# Mutating a minibinder against a Fusobacterium antitoxin

The target is the Xre family antitoxin component of a Fusobacterium toxin-antitoxin system.

Target sequence, possibly a single domain: MINTELLKQKIDSSGYRFSWIAKQLKLSSYGFRKKLNNDTEFKVSEVSKICKILTINDKERDTIFFCKD

Starting binder: MKPYSEMTIDELLEEIEKLVKRYDNGEDGMTKDEFMRIFWEIVEAAIDKLLESGEPDKIRDFVDKVSGLLDEPQRAFLAEIVSFQLNN

Structure prediction before any mutation:
């Protein structure tokens, strides 16, 4: 379960195209949309990669990807 | 079959028409998830082609033509794709 709103904010502020980010994660754009909407889970490798791409630090990563239930 | 990235805009429109007919007719047991994935891939290829060739003004024409092939839920999905692909 991820914080979709926070991750969308990071994506929107990055200036990167949605499709380009998806490609970097080795996902189709539809596949990336499903993960963004909590329909499927991000793999650890995908979390690591997207945090590097979007300059998300460890605190932000924990807030976005490991949210408190 | 050539990749969508090598197709012209007219060829991509033909692919969408075929996909929609296949899905609407229940051919090959295509699931909603398969339809959505493939539909997004084709629309993305067209938008990317128009952006790369410096023709972003033609994206609206493409979207209008595709909309004519779709029912209401499918048009809502098209709008979502366009929003993600043009990201701002």
């Amino acid at each position: 379960m991820i914080n979709t709103e926070l991750l969308k904010q990071k994506i929107d502020s990055s200036g990167y195209r949605f499709s380009w980010i998806a490609k970097q994660l080795k996902l189709s754009s539809y596949g990336f949309r499903k993960k963004l909407n909590n329909d499927t889970e991000f793999k650890v490798s995908e979390v690591s990669k997207i945090c590097k791409i979007l300059t998300i630090n460890d605190k932000e990563r924990d807030t976005i990807f490991f949210c408190k239930d | 079959m050539k990749p969508y990235s090598e197709m012209t805009i007219d060829e991509l429109l033909e692919e969408i028409e075929k996909l929609v007919k296949r899905y609407d007719n229940g051919e090959d047991g295509m699931t909603k998830d398969e339809f959505m994935r493939i539909f997004w891939e084709i629309v993305e290829a067209a938008i990317d082609k128009l952006l790369e060739s410096g023709e972003p003004d033609k994206i609206r024409d493409f979207v209008d033509k595709v909309s004519g092939l779709l029912d209401e839920p499918q048009r809502a999905f098209l709008a979502e794709i366009v929003s993600f692909q043009l990201n701002n």

None of these binders was made or assayed; all structures and outcomes are computed predictions.

## 1. R37E, E44R and F84R

In the starting binder, Arg37 lies against target Tyr30, Glu44 touches target Ser19 and hydrogen-bonds to Ser29, and Phe84 nestles among target Phe18, Arg33 and Leu36. Mutating all three is predicted to be severely damaging.

No reliable bound structure emerges. The new arginines may be repelled by target Arg17 and Arg33, but no single mutation can be blamed. The starting design stays.

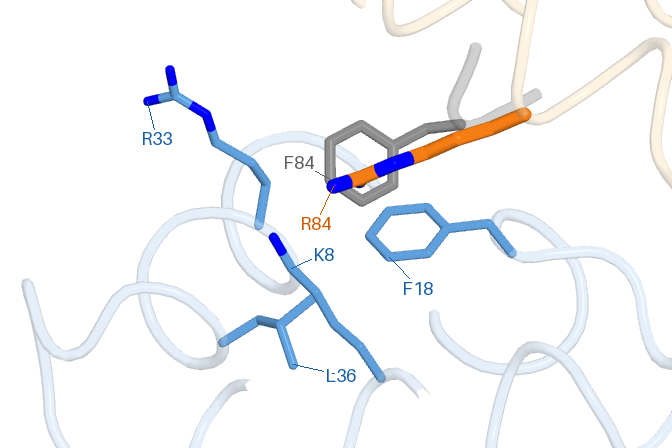
F84R near target Lys8, Phe18, Arg33 and Leu36, overlaid on the earlier pose, with the old side chain gray, the new one orange and target residues blue. Dashes in these pictures mark polar contacts in a single prediction; the description keeps to bonds found in a majority of the models.

## 2. D33L

Binder Asp33 touches and hydrogen-bonds to target Tyr30 and forms a salt bridge with Lys34. Leucine in its place is expected to reduce affinity sharply.

The binder can no longer be placed with confidence. Leucine has a similar branched shape but neither charge nor hydrogen-bonding atoms in its side chain, so the polar interactions probably matter. Asp33 remains.

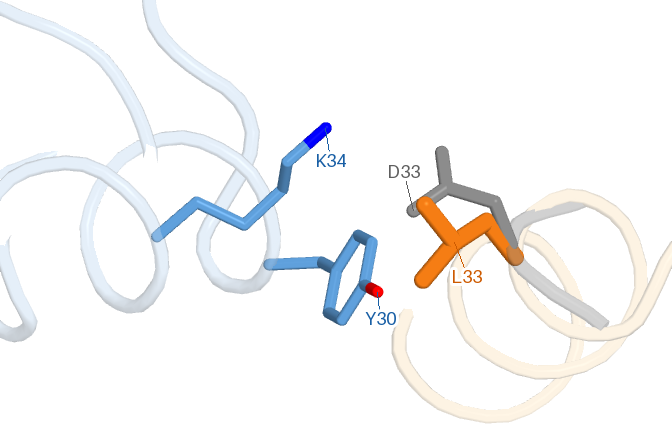
D33L beside target Tyr30 and Lys34, overlaid on the earlier pose.

## 3. R37E

This variant changes only binder Arg37, which rests on target Tyr30. The charge reversal is predicted to improve binding.

Glu37 keeps that contact and adds a hydrogen bond to target Ser28. Its negative charge may also suit a surface bearing Arg33 and Lys34. This becomes the best design so far, and it suggests that the first variant suffered from E44R, F84R or both.

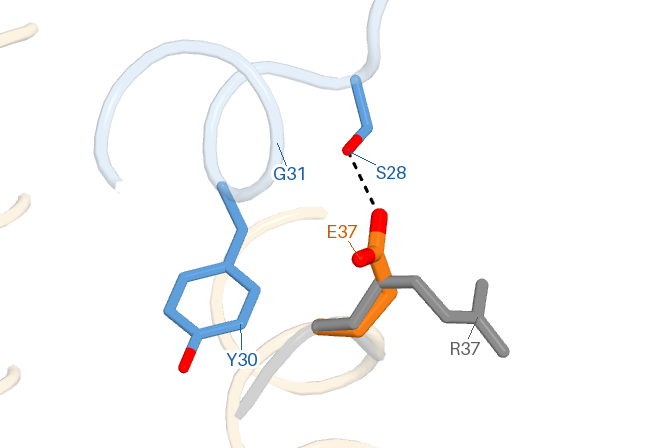
R37E with target Ser28, Tyr30 and Gly31.

## 4. E37R, W40F and Q85E

Binder Glu37 engages target Ser28 and Tyr30, Trp40 lies across target Phe18, Ser29, Tyr30 and Arg33, and Gln85 hydrogen-bonds to target Arg17. Together, the mutations are predicted to be deleterious, and none is kept.

Phe40 reaches the same residues as tryptophan, Glu85 forms a salt bridge with Arg17, and binder Phe77 and Glu80 settle against target Arg33. Arg37, however, loses the Ser28 bond. Undoing R37E plausibly contributes to the decline, while the effects of the other mutations cannot be separated.

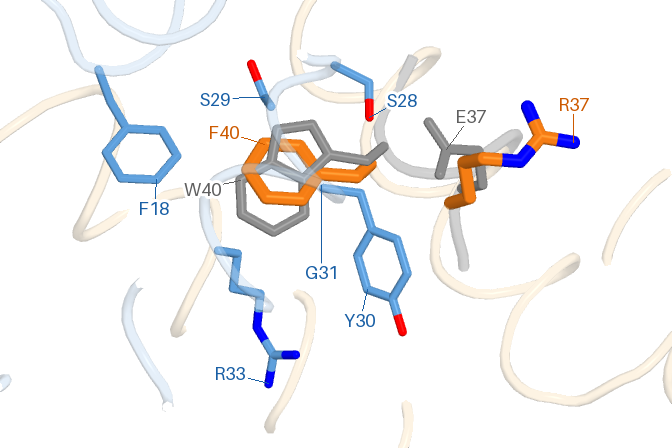
W40F and E37R among target Phe18, Ser28, Ser29, Tyr30 and Arg33.

## 5. W40V

Valine replaces binder Trp40, whose rings span target Phe18, Ser29, Tyr30 and Arg33. The mutation is predicted to impair binding greatly.

Modelling yields no convincing complex. Valine is probably too small to cover this patch, and its beta-branched side chain is also less suited to a helix. Trp40 is retained.

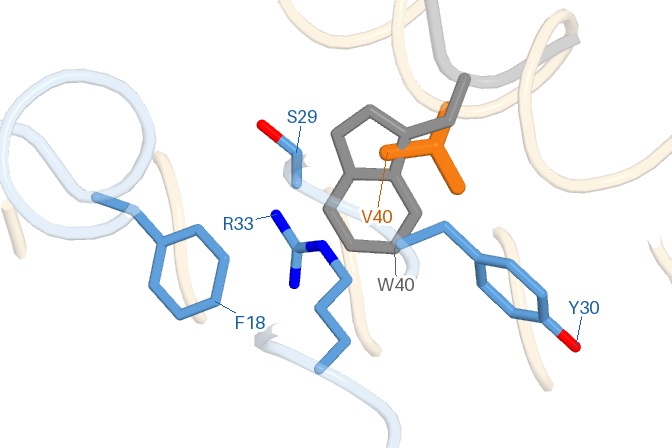
W40V with target Phe18, Ser29, Tyr30 and Arg33.

## 6. W40Q, D48Y and F77Y

Binder Trp40 changes again, along with Asp48, which pairs with target Arg17, and Phe77, which touches target Tyr30. This combination is predicted to be highly deleterious and is set aside.

The bound arrangement is uncertain. Losing both a broad aromatic surface and a salt bridge is a likely cause, though the added hydroxyl at position 77 could also contribute.

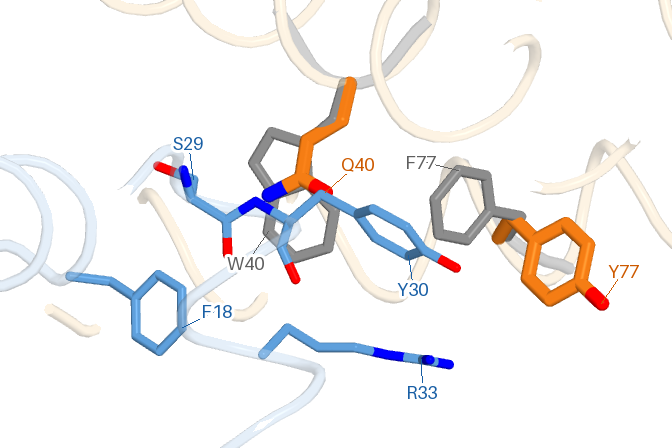
W40Q and F77Y near target Phe18, Ser29, Tyr30 and Arg33, overlaid on the earlier pose.

## 7. R22A

Arg22, in the binder's first helix, has no lasting contact with the target. Trimming it to alanine is predicted to be neutral.

Ala22 makes none either, which probably explains the indifference. The best design so far still carries only R37E.

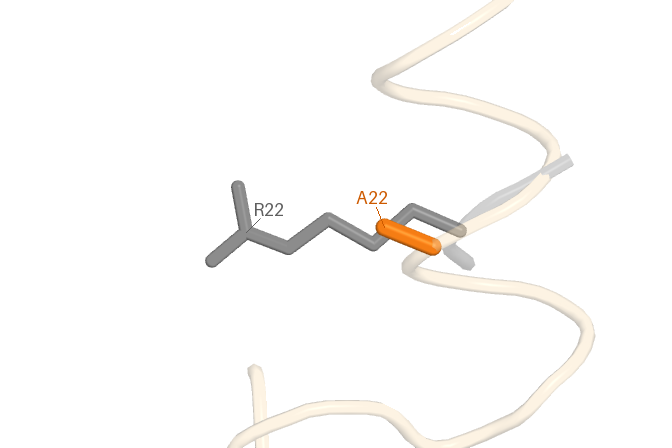
R22A, with no target residue near enough to show.

## 8. D33Q

Glutamine takes the place of binder Asp33, the partner of target Tyr30 and Lys34. It is expected to reduce affinity.

Gln33 only grazes those residues, and binder Gln85 loses its hydrogen bond to target Arg17. Polarity alone seems insufficient here, since a longer, uncharged amide cannot reproduce the salt bridge. The aspartate stays.

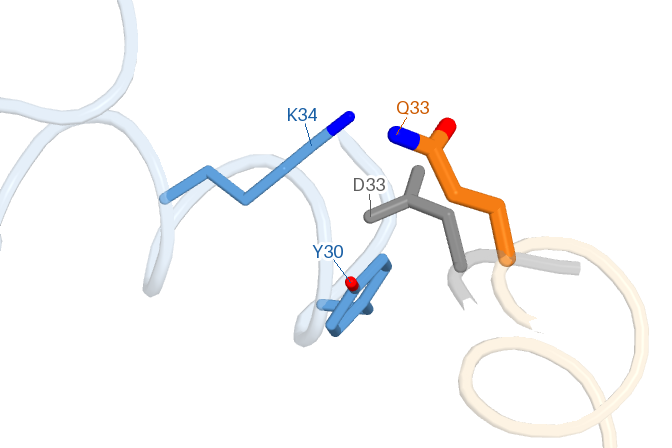
D33Q beside target Tyr30 and Lys34.

## 9. M36K, P56R and Q85E

Binder Met36 leans on target Tyr30, Pro56 in the third helix has no stable target contact, and Gln85 hydrogen-bonds to target Arg17. The set is predicted to be beneficial, so all three mutations join the best design so far.

Lys36 still lies against Tyr30, Arg56 gains no partner, and Glu85 forms a salt bridge with Arg17. That charge pair is an appealing explanation, but Q85E is not isolated here, and it also appeared in the unsuccessful fourth variant.

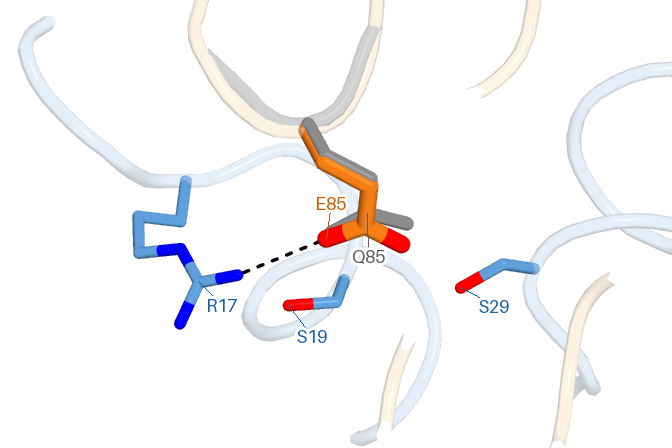
Q85E with target Arg17, Ser19 and Ser29.

## 10. E37L, F84Y and N87G

Binder Glu37 contacts target Ser28 and Tyr30, Phe84 meets target Phe18, Arg33 and Leu36, and the loop residue Asn87 brushes target Asp12. Changing them together is predicted to impair binding severely.

Leu37 keeps Tyr30 but loses the Ser28 bond, Tyr84 retains only Arg33, and Gly87 has no persistent contact. The lost bond and reduced packing could both matter. The variant is dropped.

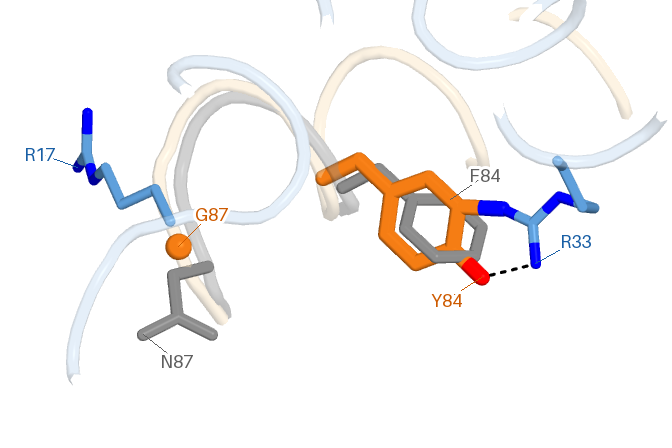
F84Y and N87G near target Arg17 and Arg33, with the old binder overlaid on the new pose.

## 11. V66A

Val66 sits in the binder's third helix without engaging the target. Alanine here is predicted to be damaging, so valine stays.

Ala66 likewise has no target partner, and the contacts do not explain the result. One possibility is that the smaller side chain loosens the binder's own fold.

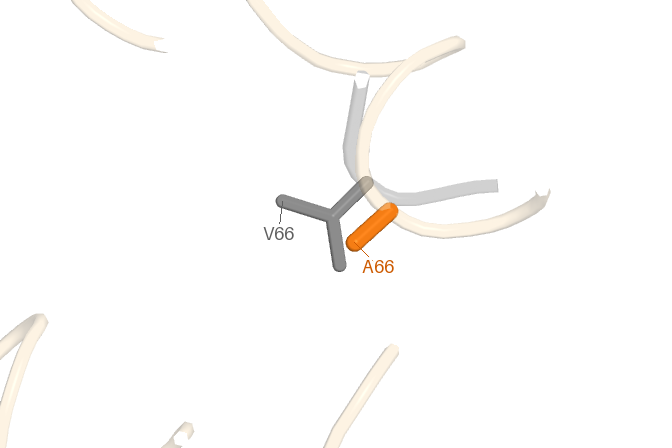
V66A, with no target residue within drawing range.

## 12. K36S, E37D and D48N

Along the binder's second helix, Lys36 touches target Tyr30, Glu37 contacts target Ser28 and Tyr30, and Asp48 pairs with target Arg17. These mutations are expected to reduce affinity greatly and are not adopted.

No dependable complex is modelled. Shorter side chains at 36 and 37 may fail to reach their partners, while Asn48 lacks the charge for a salt bridge.

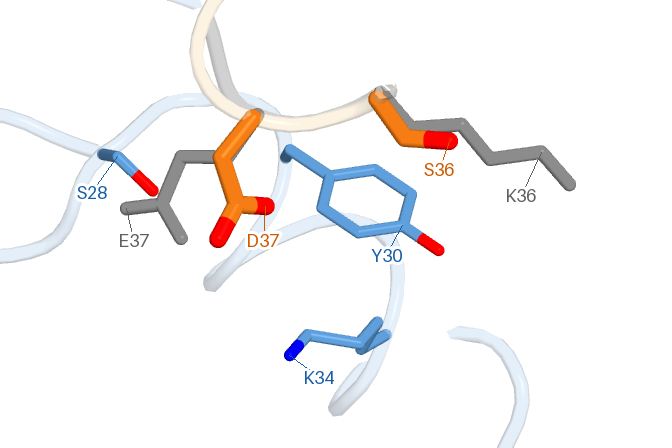
E37D and K36S near target Ser28, Tyr30 and Lys34, overlaid on the earlier pose.

## 13. E85I

Binder Glu85 forms a salt bridge with target Arg17. Substituting isoleucine is predicted to impair binding.

Ile85 scarcely reaches Arg17. Binder Asn88 gains a backbone hydrogen bond with target Phe18, but Trp40 loses contact with that residue and Phe84 loses target Leu36. The salt bridge may therefore help seat the binder's aromatic rings. Glu85 is kept.

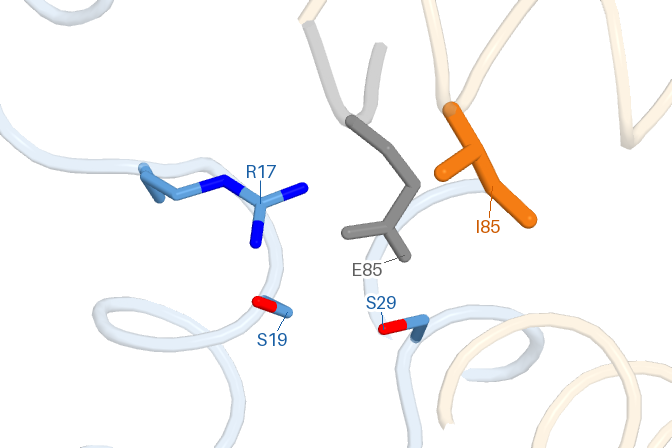
E85I with target Arg17, Ser19 and Ser29.

## 14. E72G

Glu72, in the binder's fourth helix, has no regular partner on the target. Glycine is predicted to be tolerated, with no clear gain or loss.

Gly72 also stays out of the interface. Although glycine often destabilizes helices, this position appears to accept it. The best design so far is unchanged.

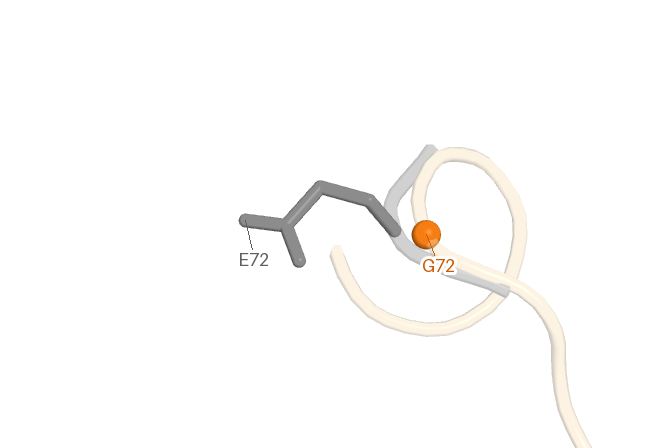
E72G, with no target residue close enough to appear.

## 15. I9L, D64N and F84Y

Binder Ile9 and Asp64, in the first and third helices, make no sustained target contact, while Phe84 sits against target Phe18, Arg33 and Leu36. The variant is predicted to be advantageous and becomes the best design so far.

Tyr84 preserves the ring's contacts and adds a hydrogen bond to target Asn37; Leu9 and Asn64 remain outside the interface. The new bond is a plausible cause, although indirect effects of the other mutations cannot be excluded. Tyr84 made no such bond in variant 10, so its fit seems to depend on the accompanying mutations.

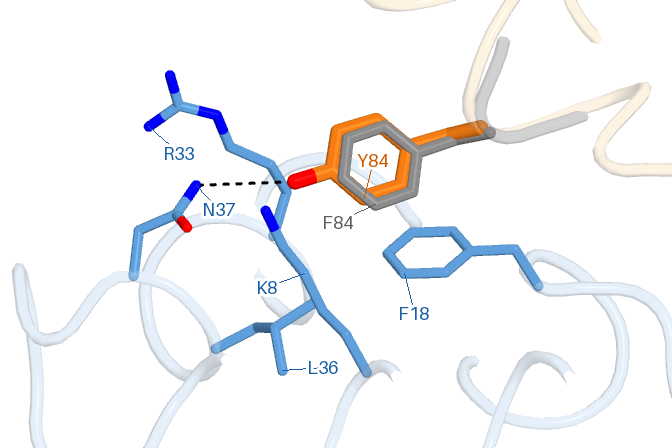
F84Y among target Lys8, Phe18, Arg33, Leu36 and Asn37.

## 16. D33N, E44D and E85D

Binder Asp33 engages target Tyr30 and Lys34, Glu44 meets target Ser19 and Ser29, and Glu85 pairs with target Arg17. Exchanging each for a close chemical relative is predicted to be strongly deleterious.

The binder finds no well-defined position. Asn33 lacks the negative charge, and the two aspartates are each a carbon shorter than glutamate, so charge, reach or both may be responsible. The variant is discarded.

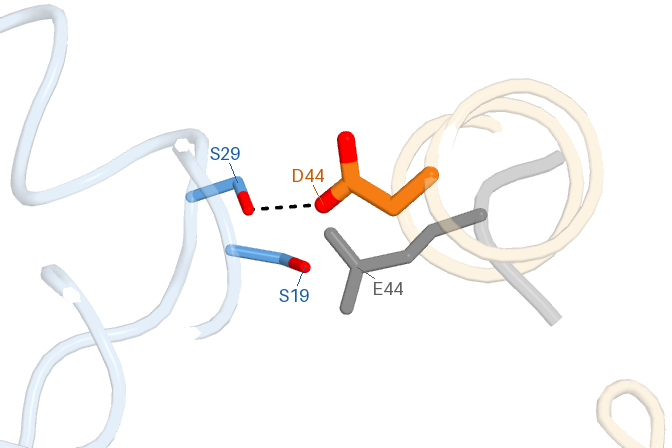
E44D near target Ser19 and Ser29, overlaid on the earlier pose.

## The final design

Variant 15 is the best overall, carrying I9L, M36K, R37E, P56R, D64N, F84Y and Q85E. Together these are expected to enhance affinity greatly over the start, and the interface is modelled with confidence.

Final binder: MKPYSEMTLDELLEEIEKLVKRYDNGEDGMTKDEFKEIFWEIVEAAIDKLLESGERDKIRDFVNKVSGLLDEPQRAFLAEIVSYELNN

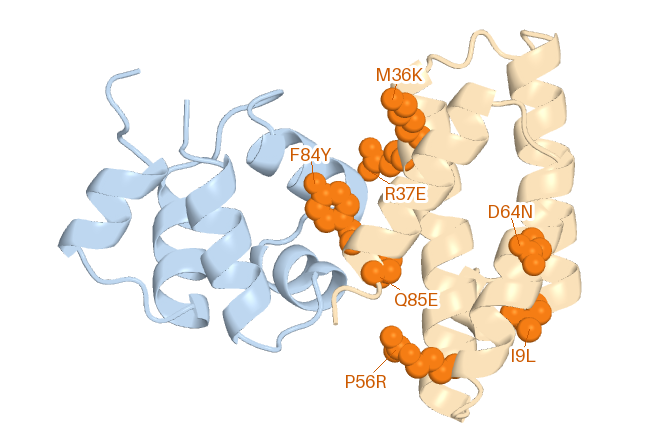
The final complex, with the target pale blue, the binder pale orange and side chains that differ from the start as orange spheres.

## What this target wants from a binder

The predictions favor aromatic packing surrounded by acidic side chains, presented by the binder's second and fourth helices. Binder Trp40 covers target Phe18, Ser29, Tyr30 and Arg33. Position 84 suits a ring against target Phe18, Arg33 and Leu36, with tyrosine able to reach Asn37 as well. Binder Phe77 and a long side chain at 36 rest on target Tyr30, though neither position was varied alone.

Single mutations support three acidic binder residues: Asp33 for target Tyr30 and Lys34, Glu37 for target Ser28, and Glu85 for target Arg17. The modelled interface also pairs binder Glu44, Asp48 and Glu80 with target Ser29, Arg17 and Arg33, respectively, with less direct evidence of their importance.

The predictions argue against a small side chain at binder position 40, uncharged replacements for Asp33 or Glu85, and trimming Val66 despite its lack of target contact. On the evidence of combined mutations only, they also disfavor shortening the interface glutamates or placing arginine at 44 and 84.